Mutating a minibinder against an Azospirillum chemotaxis protein methyltransferase

Our target was the chemotaxis protein methyltransferase from Azospirillum: MPRTLNGAGALKSIHLDEGDFRFVAELARQRTGIQLNDSKRGLVQSRLVKRLRALNLSTIGEYIGLLRSPRGETEMVSLLNALTTNVTAFYRERHHFAHLTEAVVEPWRAQGGGRLRLWSAACSTGEEPYTLALTLLKAAPDAGRLGARILATDLDTGALDRAEAGVYRGEAVRDAVPPDLRRHFRPHDDSRVTVGPEPRALVSFGHLNLLERWPVNGPFDAIFCRNVMIYFDRETKTTLCRRLAALLRPGGFLYLGHSESLLDRRIPLRPIGGTIYERVPSEGEV

Our starting binder was this: MSKLQKEALKVAEELLEIIENGGTEEEAREKYDEFMRKVRRLLRNSDEEDSKISEDKLEIVYDILDDLDKIESGEADWEDIAIDLEGLILA

Predicted complex (target, then binder):
């Protein structure tokens, strides 16, 4: 007998009023630099309501009261993680990986390999860095031996745990990953697959807040910083792009999300279309 | 809003109705699969101006995908998908 879905209606229609939204938005801005404008109200509401469910609370007012209490700091971390997590998919914005293949990976392979460093700077649950690994493995099955490495970082430690686990729905891989690369996934259970050893060997995961000091030196040949900058104000985006450009080698590439266009022409990044930017030499780098 | 986007939102509303009004898990799963077929079509056509989905809506769609993965592992239930759908419809 099919089972009915009990209790779902009990949480419907929880309303995020203007005052509560402004409070959460200002908190996120102060603590993370992320700007949550009015267009993000639906996203903020859904993520807040899930925090309420996790804590067995009934109203957003009760939740905000908790955040203001002396014991609210632990929940503050959970809230900020929830508001800053970007869930992604394999091959999100496919043209970026096509460009990476043609402009970076194929030339690197043609010269016999060497040091190649890619950075997934907001890697979430790991689909992006594993897509980078698949891109490398398609061009060179021995990419790691040839000198290629991928750094994958995120603020959200829960997302990083899932990325390191590397377990995904079989359907998500089948829908997005080219058939010739699906061999890099192994069965996990009846409905899920896990990333195999070859893509895993290329990726190192780390916790990193993009707005703090970075314990990375570069230079990188390509940096992916997608779908995180849409939350930052203009000054923050400009500062971040300048810092990323400084870690790119001249001739390397920065990949941004499709709504995360170029901010400041004084940064040594030349747009080449499709939210792809080439690092041009600064004065003195000839 | 594009025709493809309107179709996806209509299916999202139907899915929400199934979850909220005591439908079966089988009915919800079938409607979810229909919803995701519409979304995948949007993503494949994302280079066309009429087919682009806003980043805000796309993030909620990814939350929905994550919720289904958690349902399969026992870490969430269909109420979590309903919460995401309400955010998507309001966005």
């Amino acid at each position: 007998m099919p089972r009915t879905l009990n209790g779902a209606g009990a949480l419907k229609s929880i309303h995020l009023d203007e005052g509560d939204f402004r409070f959460v938005a200002e908190l996120a801005r102060q603590r993370t630099g992320i700007q949550l404008n009015d267009s993000k109200r639906g996203l903020v509401q859904s993520r807040l309501v899930k925090r309420l469910r996790a804590l067995n609370l009934s109203t957003i007012g009760e939740y905000i009261g908790l955040l203001r209490s002396p014991r609210g700091e632990t929940e503050m971390v959970s809230l900020l993680n929830a508001l800053t997590t970007n869930v992604t998919a394999f091959y999100r914005e496919r043209h970026h990986f096509a460009h990476l293949t043609e402009a970076v990976v194929e030339p690197w392979r043609a010269q016999g390999g060497g040091r190649l460093r890619l950075w997934s700077a907001a890697c979430s649950t790991g689909e992006e860095p594993y897509t980078l690994a698949l891109t490398l493995l398609k061009a060179a099955p021995d990419a790691g031996r040839l000198g290629a490495r991928i750094l994958a970082t995120d603020l959200d430690t829960g997302a990083l745990d899932r990325a390191e686990a590397g377990v995904y729905r079989g359907e998500a891989v089948r829908d997005a990953v080219p058939p010739d690369l699906r061999r890099h996934f192994r069965p996990h259970d009846d409905s899920r697959v896990t990333v195999g050893p070859e893509p895993r060997a290329l990726v190192s995961f780390g916790h990193l807040n993009l707005l703090e000091r970075w314990p990375v030196n570069g230079p990188f040949d390509a940096i992916f910083c997608r779908n995180v900058m849409i939350y930052f104000d203009r000054e923050t985006k400009t500062t971040l792009c300048r810092r990323l450009a400084a870690l790119l080698r001249p001739g390397g590439f920065l990949y941004l999300g499709h709504s995360e266009s170029l901010l400041d022409r004084r940064i040594p990044l030349r747009p080449i279309g499709g939210t792809i930017y080439e690092r041009v030499p600064s004065e003195g780098e000839v | 809003m594009s025709k493809l986007q309107k179709e996806a939102l209509k299916v999202a509303e139907e899915l929400l109705e199934i979850i909220e009004n005591g439908g079966t898990e089988e009915e919800a799963r079938e409607k979810y699969d229909e919803f995701m077929r519409k979304v995948r079509r949007l993503l494949r056509n994302s280079d066309e101006e009429d087919s682009k989905i806003s980043e805000d809506k796309l993030e909620i769609v990814y939350d929905i995908l994550d919720d289904l993965d958690k349902i399969e592992s026992g870490e969430a239930d269909w109420e979590d998908i309903a919460i995401d759908l309400e955010g998507l419809i309001l966005a």

None of these binders was made or tested, so every structure and binding effect is a computed prediction.

Candidate 1. With Leu43→Glu + Lys57→Gln + Glu79→Leu + Ala91→Gln, the predicted interaction was reinforced. Binder positions 43 and 57 made no lasting target contact before or after. On the binder's fourth helix, Leu79 gave up glutamate's salt bridge to target Arg53 and its contact with Ala8, but still lay against Leu11 and Arg53. At the binder's tip, Gln91 hydrogen-bonded to the backbone of target Ser39 and Gly42, which alanine's side chain could not do. Those new bonds plausibly helped, though no mutation was isolated. This became the working design.

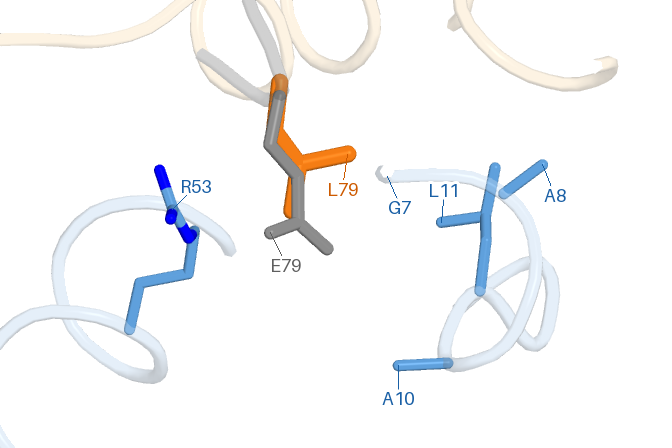
Glu79→Leu near target Ala8, Leu11 and Arg53, with the old side chain gray, the new one orange and target residues blue. These views use one predicted model apiece and draw its polar contacts as dashes; the text follows the consensus of the predictions, so the two can differ.

Candidate 2. When Arg40→Glu + Leu58→Val + Glu59→Phe + Leu79→Ile went into the working design, predicted binding was essentially unchanged. On the binder's third helix, Glu59 had rested on target Leu43, and phenylalanine also reached Asn86, Asn227, Ile230 and Tyr231. Ile79 regained target Ala8, while Val58, like leucine, only grazed Arg92. Meanwhile, binder position 40 lost its salt bridge to target Asp175. Gains and losses may have cancelled, and none of these mutations was kept.

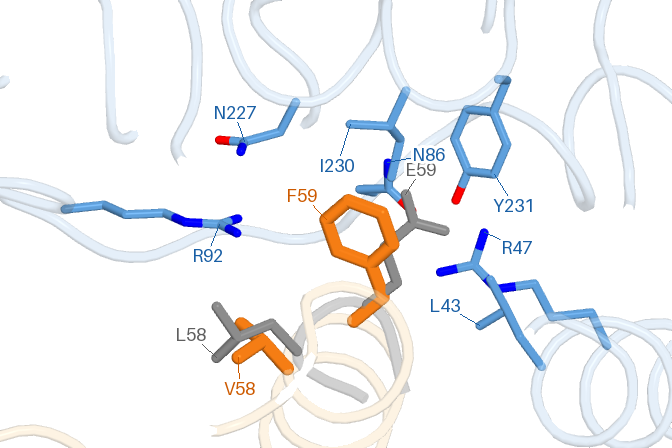
Glu59→Phe + Leu58→Val with target Leu43, Arg92, Ile230 and Tyr231.

Candidate 3. Next came Asp33→Pro + Asp56→Glu + Glu59→Met + Ile83→Leu, which weakened predicted affinity. Binder Glu56 preserved the bonds to target Ser39 and Lys40, and Met59 extended from Leu43 to Ile230 and Tyr231. Leu83 picked up target Leu11 but let go of Ser46 and Arg53. Pro33 removed a negative charge near target Glu171, but it put a residue with no backbone amide hydrogen into the binder's second helix. Helix strain or the altered fit at position 83 could explain the decline, and the working design stayed.

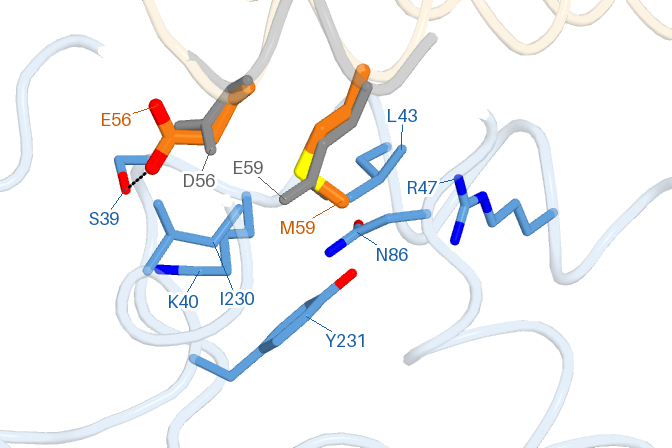
Glu59→Met + Asp56→Glu with target Ser39, Lys40, Leu43, Ile230 and Tyr231.

Candidate 4. Computed against the working design, Asp33→Lys + Arg40→Lys + Asp63→Ile + Asp80→Gln came out strongly negative for binding. Binder Asp63 and Asp80 had formed salt bridges with Arg47 and Arg53 on a positively charged target helix. Ile63 merely leaned on Arg47, and Gln80 on Lys50. Binder Lys40 also lost arginine's bridge to target Asp175, and Lys33 found no partner. New hydrogen bonds elsewhere evidently did not compensate. Leaving the target's arginines without their acids was a likely cost, and the set was dropped.

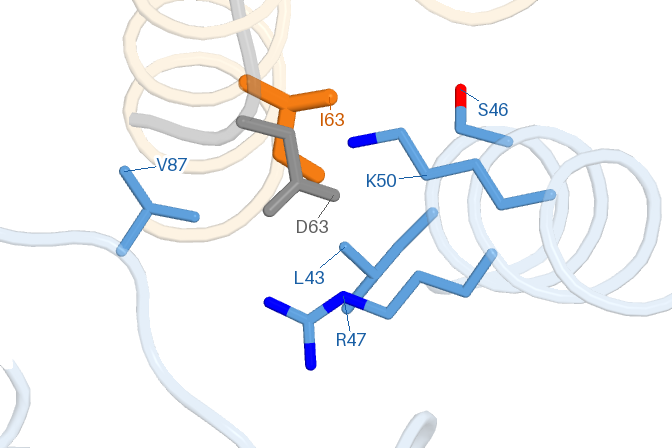
Asp63→Ile with target Leu43, Arg47 and Lys50.

Candidate 5. Should Glu48→Asp + Glu59→Leu be made, the prediction went, recognition of the target would improve. Binder position 48 sat in a loop, away from the target in both forms. Leu59 kept the contact with target Leu43 and added Ile230 and Tyr231, replacing a charge with a hydrocarbon among largely nonpolar neighbours. That made leucine the likelier contributor. Phenylalanine and methionine had reached the same patch without a net gain, but alongside other mutations that may have masked one. Both changes joined the working design.

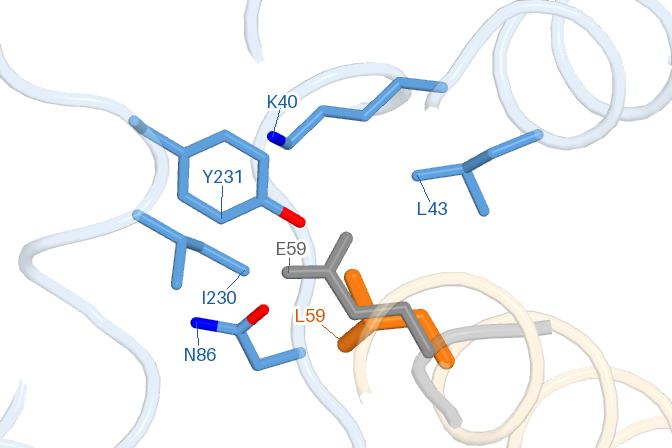
Glu59→Leu with target Leu43, Ile230 and Tyr231.

Candidate 6. Owing to Ile19→Gln + Glu25→Ile + Asp56→Ala + Gly87→Ala, the modelled interaction was severely undermined. The binder shifted, and its hold near the target's N terminus loosened. Gln19 lost isoleucine's contact with target Leu5, and Ile25 lost both Leu5 and the bonds to Arg3. Ala56 still touched target Lys40, but a methyl group could supply neither that salt bridge nor the hydrogen bond to Ser39. Binder position 87 only brushed target Gly42 and Ser46 either way. Weakening two separate attachments probably proved too much, and nothing was retained.

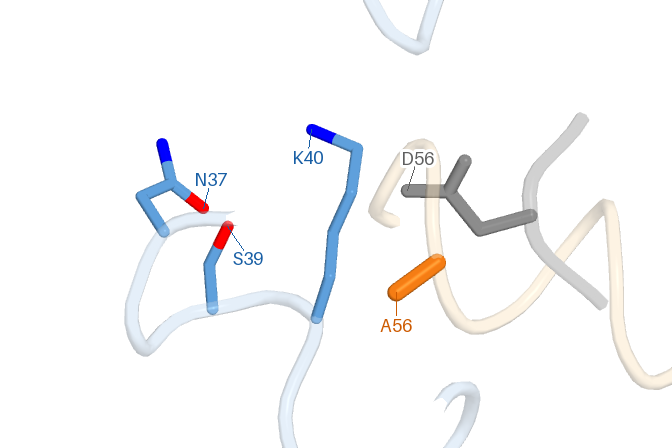
Asp56→Ala with target Asn37, Ser39 and Lys40.

Candidate 7. Introducing Lys52→Ser + Ser54→Gln into the working design left predicted binding about where it was. Both residues lay in the loop before the binder's third helix. Lys52 had only skimmed target His258, and neither replacement settled on the target. These polar swaps apparently had little to gain or lose, so the working design stood.

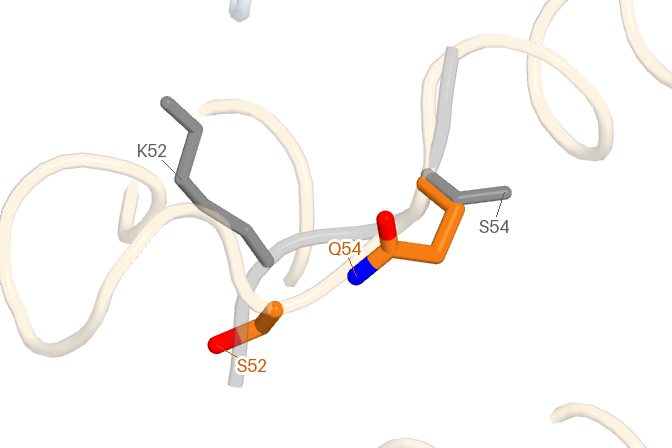
Lys52→Ser + Ser54→Gln, with the old binder laid onto the new pose and no target residue close enough to draw.

Candidate 8. As for Asp67→Glu + Gln91→Met, the pair lowered predicted affinity. Binder Glu67 maintained the salt bridge to target Lys50. Gln91 had by now been nestling against target Ser39, Lys40 and Gly42, with hydrogen bonds to the backbone of Gly42 and Leu43. Methionine, similar in size but lacking the amide, kept only a contact with Gly42. The missing bonds seemed the likelier cause, and neither mutation was kept.

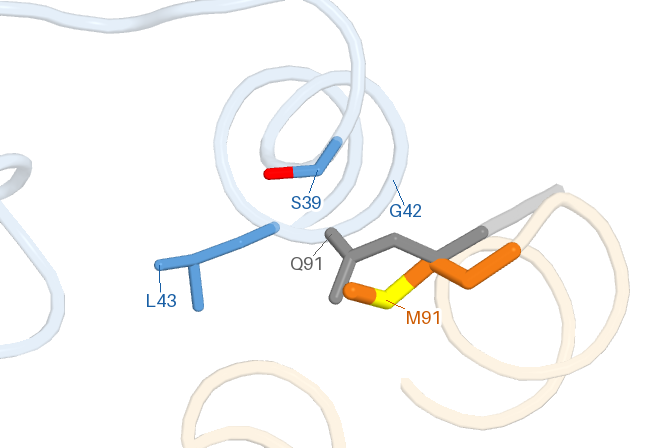
Gln91→Met with target Ser39, Gly42 and Leu43, the old binder laid onto the new pose.

Candidate 9. Compared with the working design, Glu55→His + Asp84→Gln was computed to be far poorer for binding. The complex could not be placed with confidence, so we cannot say what the new side chains touched. Previously, binder Glu55 had paired with target Arg92 while resting on Ile230 and Ser259, and Asp84 had paired with Lys50. Removing both negative charges may have unsettled the docking, but their shares could not be separated. The candidate was set aside.

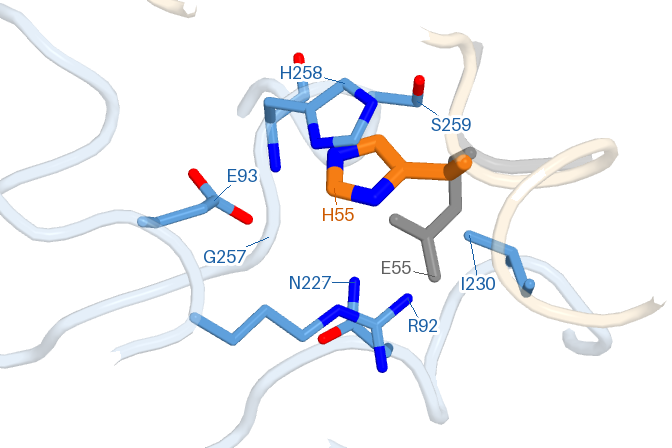
Glu55→His laid onto the earlier design's pose, with target Arg92, Ile230 and Ser259.

Candidate 10. Were Glu25→Asp + Glu55→Ile + Leu79→Lys + Leu90→Asn made, recognition of the target was expected to deteriorate. Binder Asp25 held its backbone hydrogen bond to target Arg3 but lost the salt bridge and the contact with Leu5. Ile55 stayed on target Ile230 without the bridge to Arg92. Lys79 touched target Leu11 but brought a positive charge beside Arg53. And where binder Leu90 had covered target Arg41, Gly42 and Gln45, asparagine scarcely reached Gln45. Any of these could have contributed, and all were discarded.

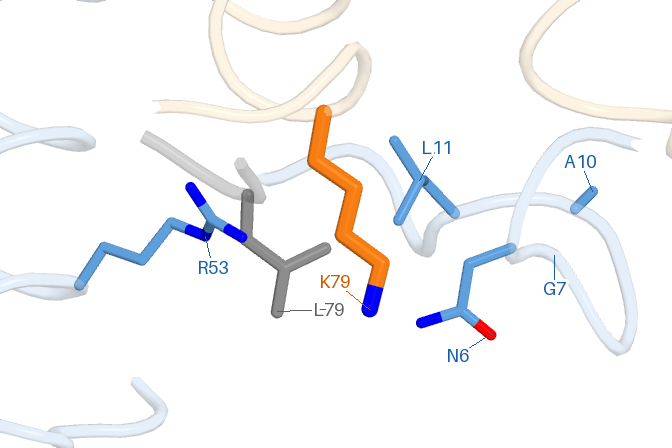
Leu79→Lys with target Leu11 and Arg53.

Candidate 11. With Glu25→Phe alone, the predicted interaction was essentially undisturbed. At the start of the binder's second helix, phenylalanine kept the backbone hydrogen bond to target Arg3 and traded the salt bridge for packing along Arg3, Thr4 and Leu5. This suggested that the charge was dispensable when a broad side chain took its place. The working design kept glutamate.

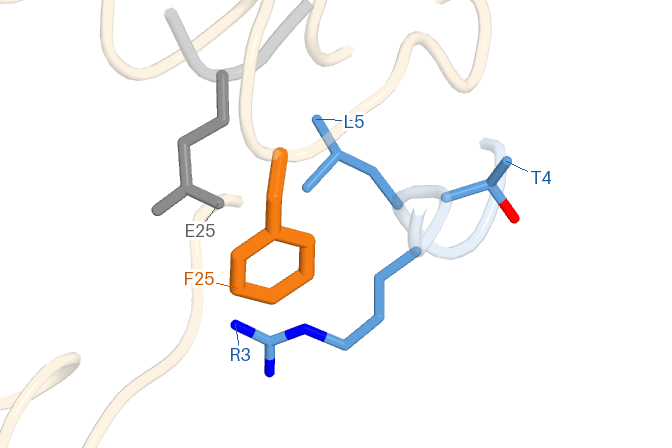
Glu25→Phe with target Arg3, Thr4 and Leu5.

Candidate 12. When Ile18→Leu + Ile83→Met entered the working design, predicted binding was weakened. Binder position 18 hardly met target Leu5 in either form. Ile83 had sat among target Leu11, Ser46, Val49 and Lys50, and methionine exchanged Ser46 for Arg53. Binder Glu25 also lost its bridge to target Arg3. Leucine at position 83 had likewise lost Ser46, so isoleucine's compact, branched shape may have fitted best, although neither replacement was tried alone. The pair was not kept.

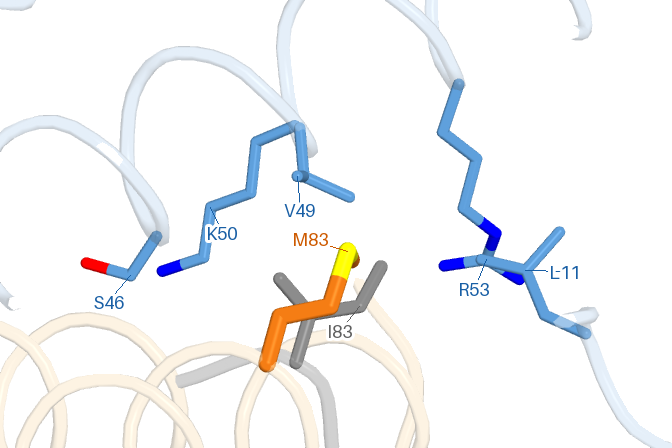
Ile83→Met with target Leu11, Ser46, Val49, Lys50 and Arg53.

Candidate 13. Turning to Glu86→Tyr, this mutation raised predicted affinity. On the binder's fourth helix, glutamate had just grazed target Ser13, whereas the tyrosine ring lay against Leu11. The pose shifted too. Binder Leu16 now met target Ala8 and Leu11, and Glu20 hydrogen-bonded to the backbone of Ala8, while binder Ile19, Gly23 and Glu25 gave up contacts with target Leu5 and Arg3. The ring seemingly helped build a nonpolar cluster around Leu11 that outweighed those losses. Tyr86 was carried forward.

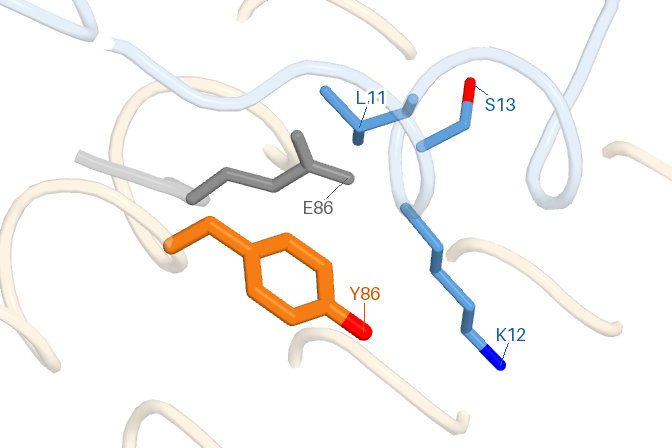
Glu86→Tyr with target Leu11, Lys12 and Ser13.

Candidate 14. Computed against this working design, Gln91→Arg was negative for binding. Glutamine's hydrogen bonds to the backbone of target Gly42 and Leu43 disappeared, and arginine made only glancing contact with Asp38 and Arg41. Binder Glu20 also lost its bond to target Ala8. Since both arginine and methionine had forfeited the backbone bonds, this site appeared to suit glutamine's neutral amide, which stayed.

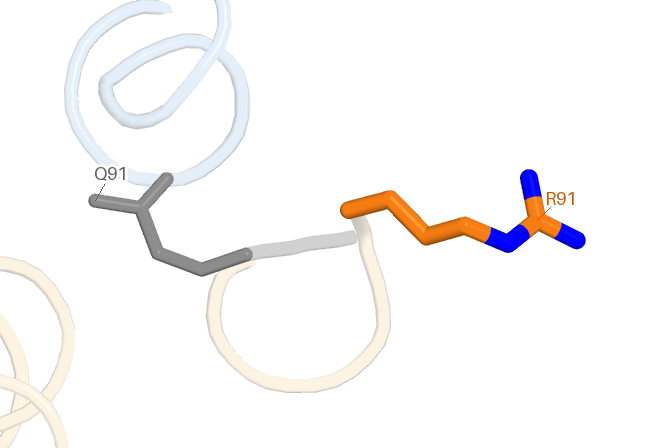
Gln91→Arg, with the old binder laid onto the new pose and no target residue close enough to draw.

Candidate 15. If Glu20→Asp + Glu55→Gln + Asp77→Ile + Asp80→Asn were made, recognition of the target was predicted to decline. The shorter binder Asp20 lost the hydrogen bond to target Ala8. Binder Glu55 no longer had a regular partner, and glutamine there added a contact with target Ser259. Ile77 fell out of contact and Asn80 rested on target Lys50, so both salt bridges to Arg53 vanished. Leaving that arginine unpaired was a plausible cost, and the working design was retained.

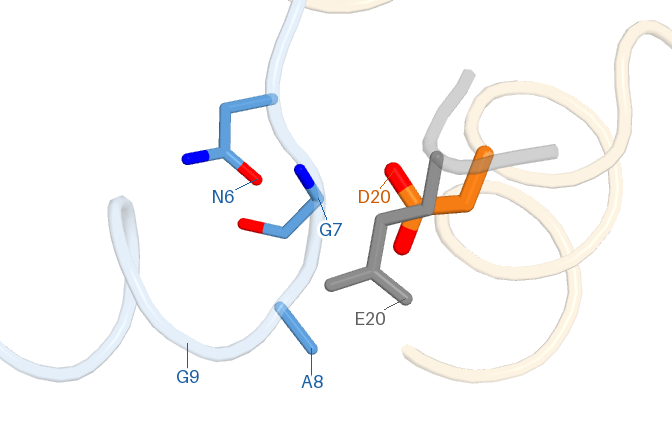
Glu20→Asp with target Gly7, Ala8 and Gly9.

The best design overall was candidate 13, carrying Leu43→Glu + Glu48→Asp + Lys57→Gln + Glu59→Leu + Glu79→Leu + Glu86→Tyr + Ala91→Gln. Its predicted binding was far better than the starting binder's, and its interface was modelled with confidence.

Here is its sequence: MSKLQKEALKVAEELLEIIENGGTEEEAREKYDEFMRKVRRLERNSDDEDSKISEDQLLIVYDILDDLDKIESGEADWLDIAIDLYGLILQ

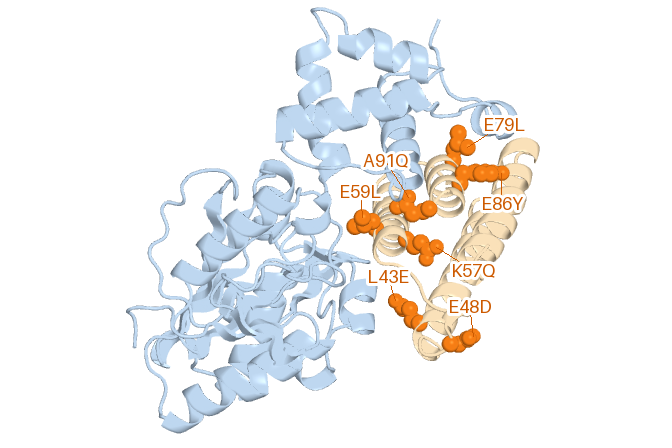
The whole final complex, with the target pale blue, the binder pale orange and side chains that differ from the start as orange spheres.

So what did this target want? First, the predictions favored acids facing its positive charges: binder Asp56 at target Lys40, Asp63 at Arg47, Asp67 and Asp84 at Lys50, Asp77 and Asp80 at Arg53, and Asp69 at Arg169. Every candidate that removed one of these charges fared worse, though always with other mutations present.

Second, they favored nonpolar side chains among those acids. Binder Leu59 and Ile60 covered target Leu43, Leu79 met Leu5 and Arg53, and Leu90 lay over Gly42 and Gln45. Binder Leu16, Ile83 and Tyr86 gathered around target Leu11. Third, they favored polar side chains able to reach the target's backbone: binder Gln91 at Gly42 and Leu43, and Glu20 at Ala8.

The clearest single-mutation evidence supported Tyr86 and Gln91. More tentatively, the predictions argued against a positive charge at binder position 79, leucine or methionine at 83, shorter side chains at 20 and 90, and proline within the second helix.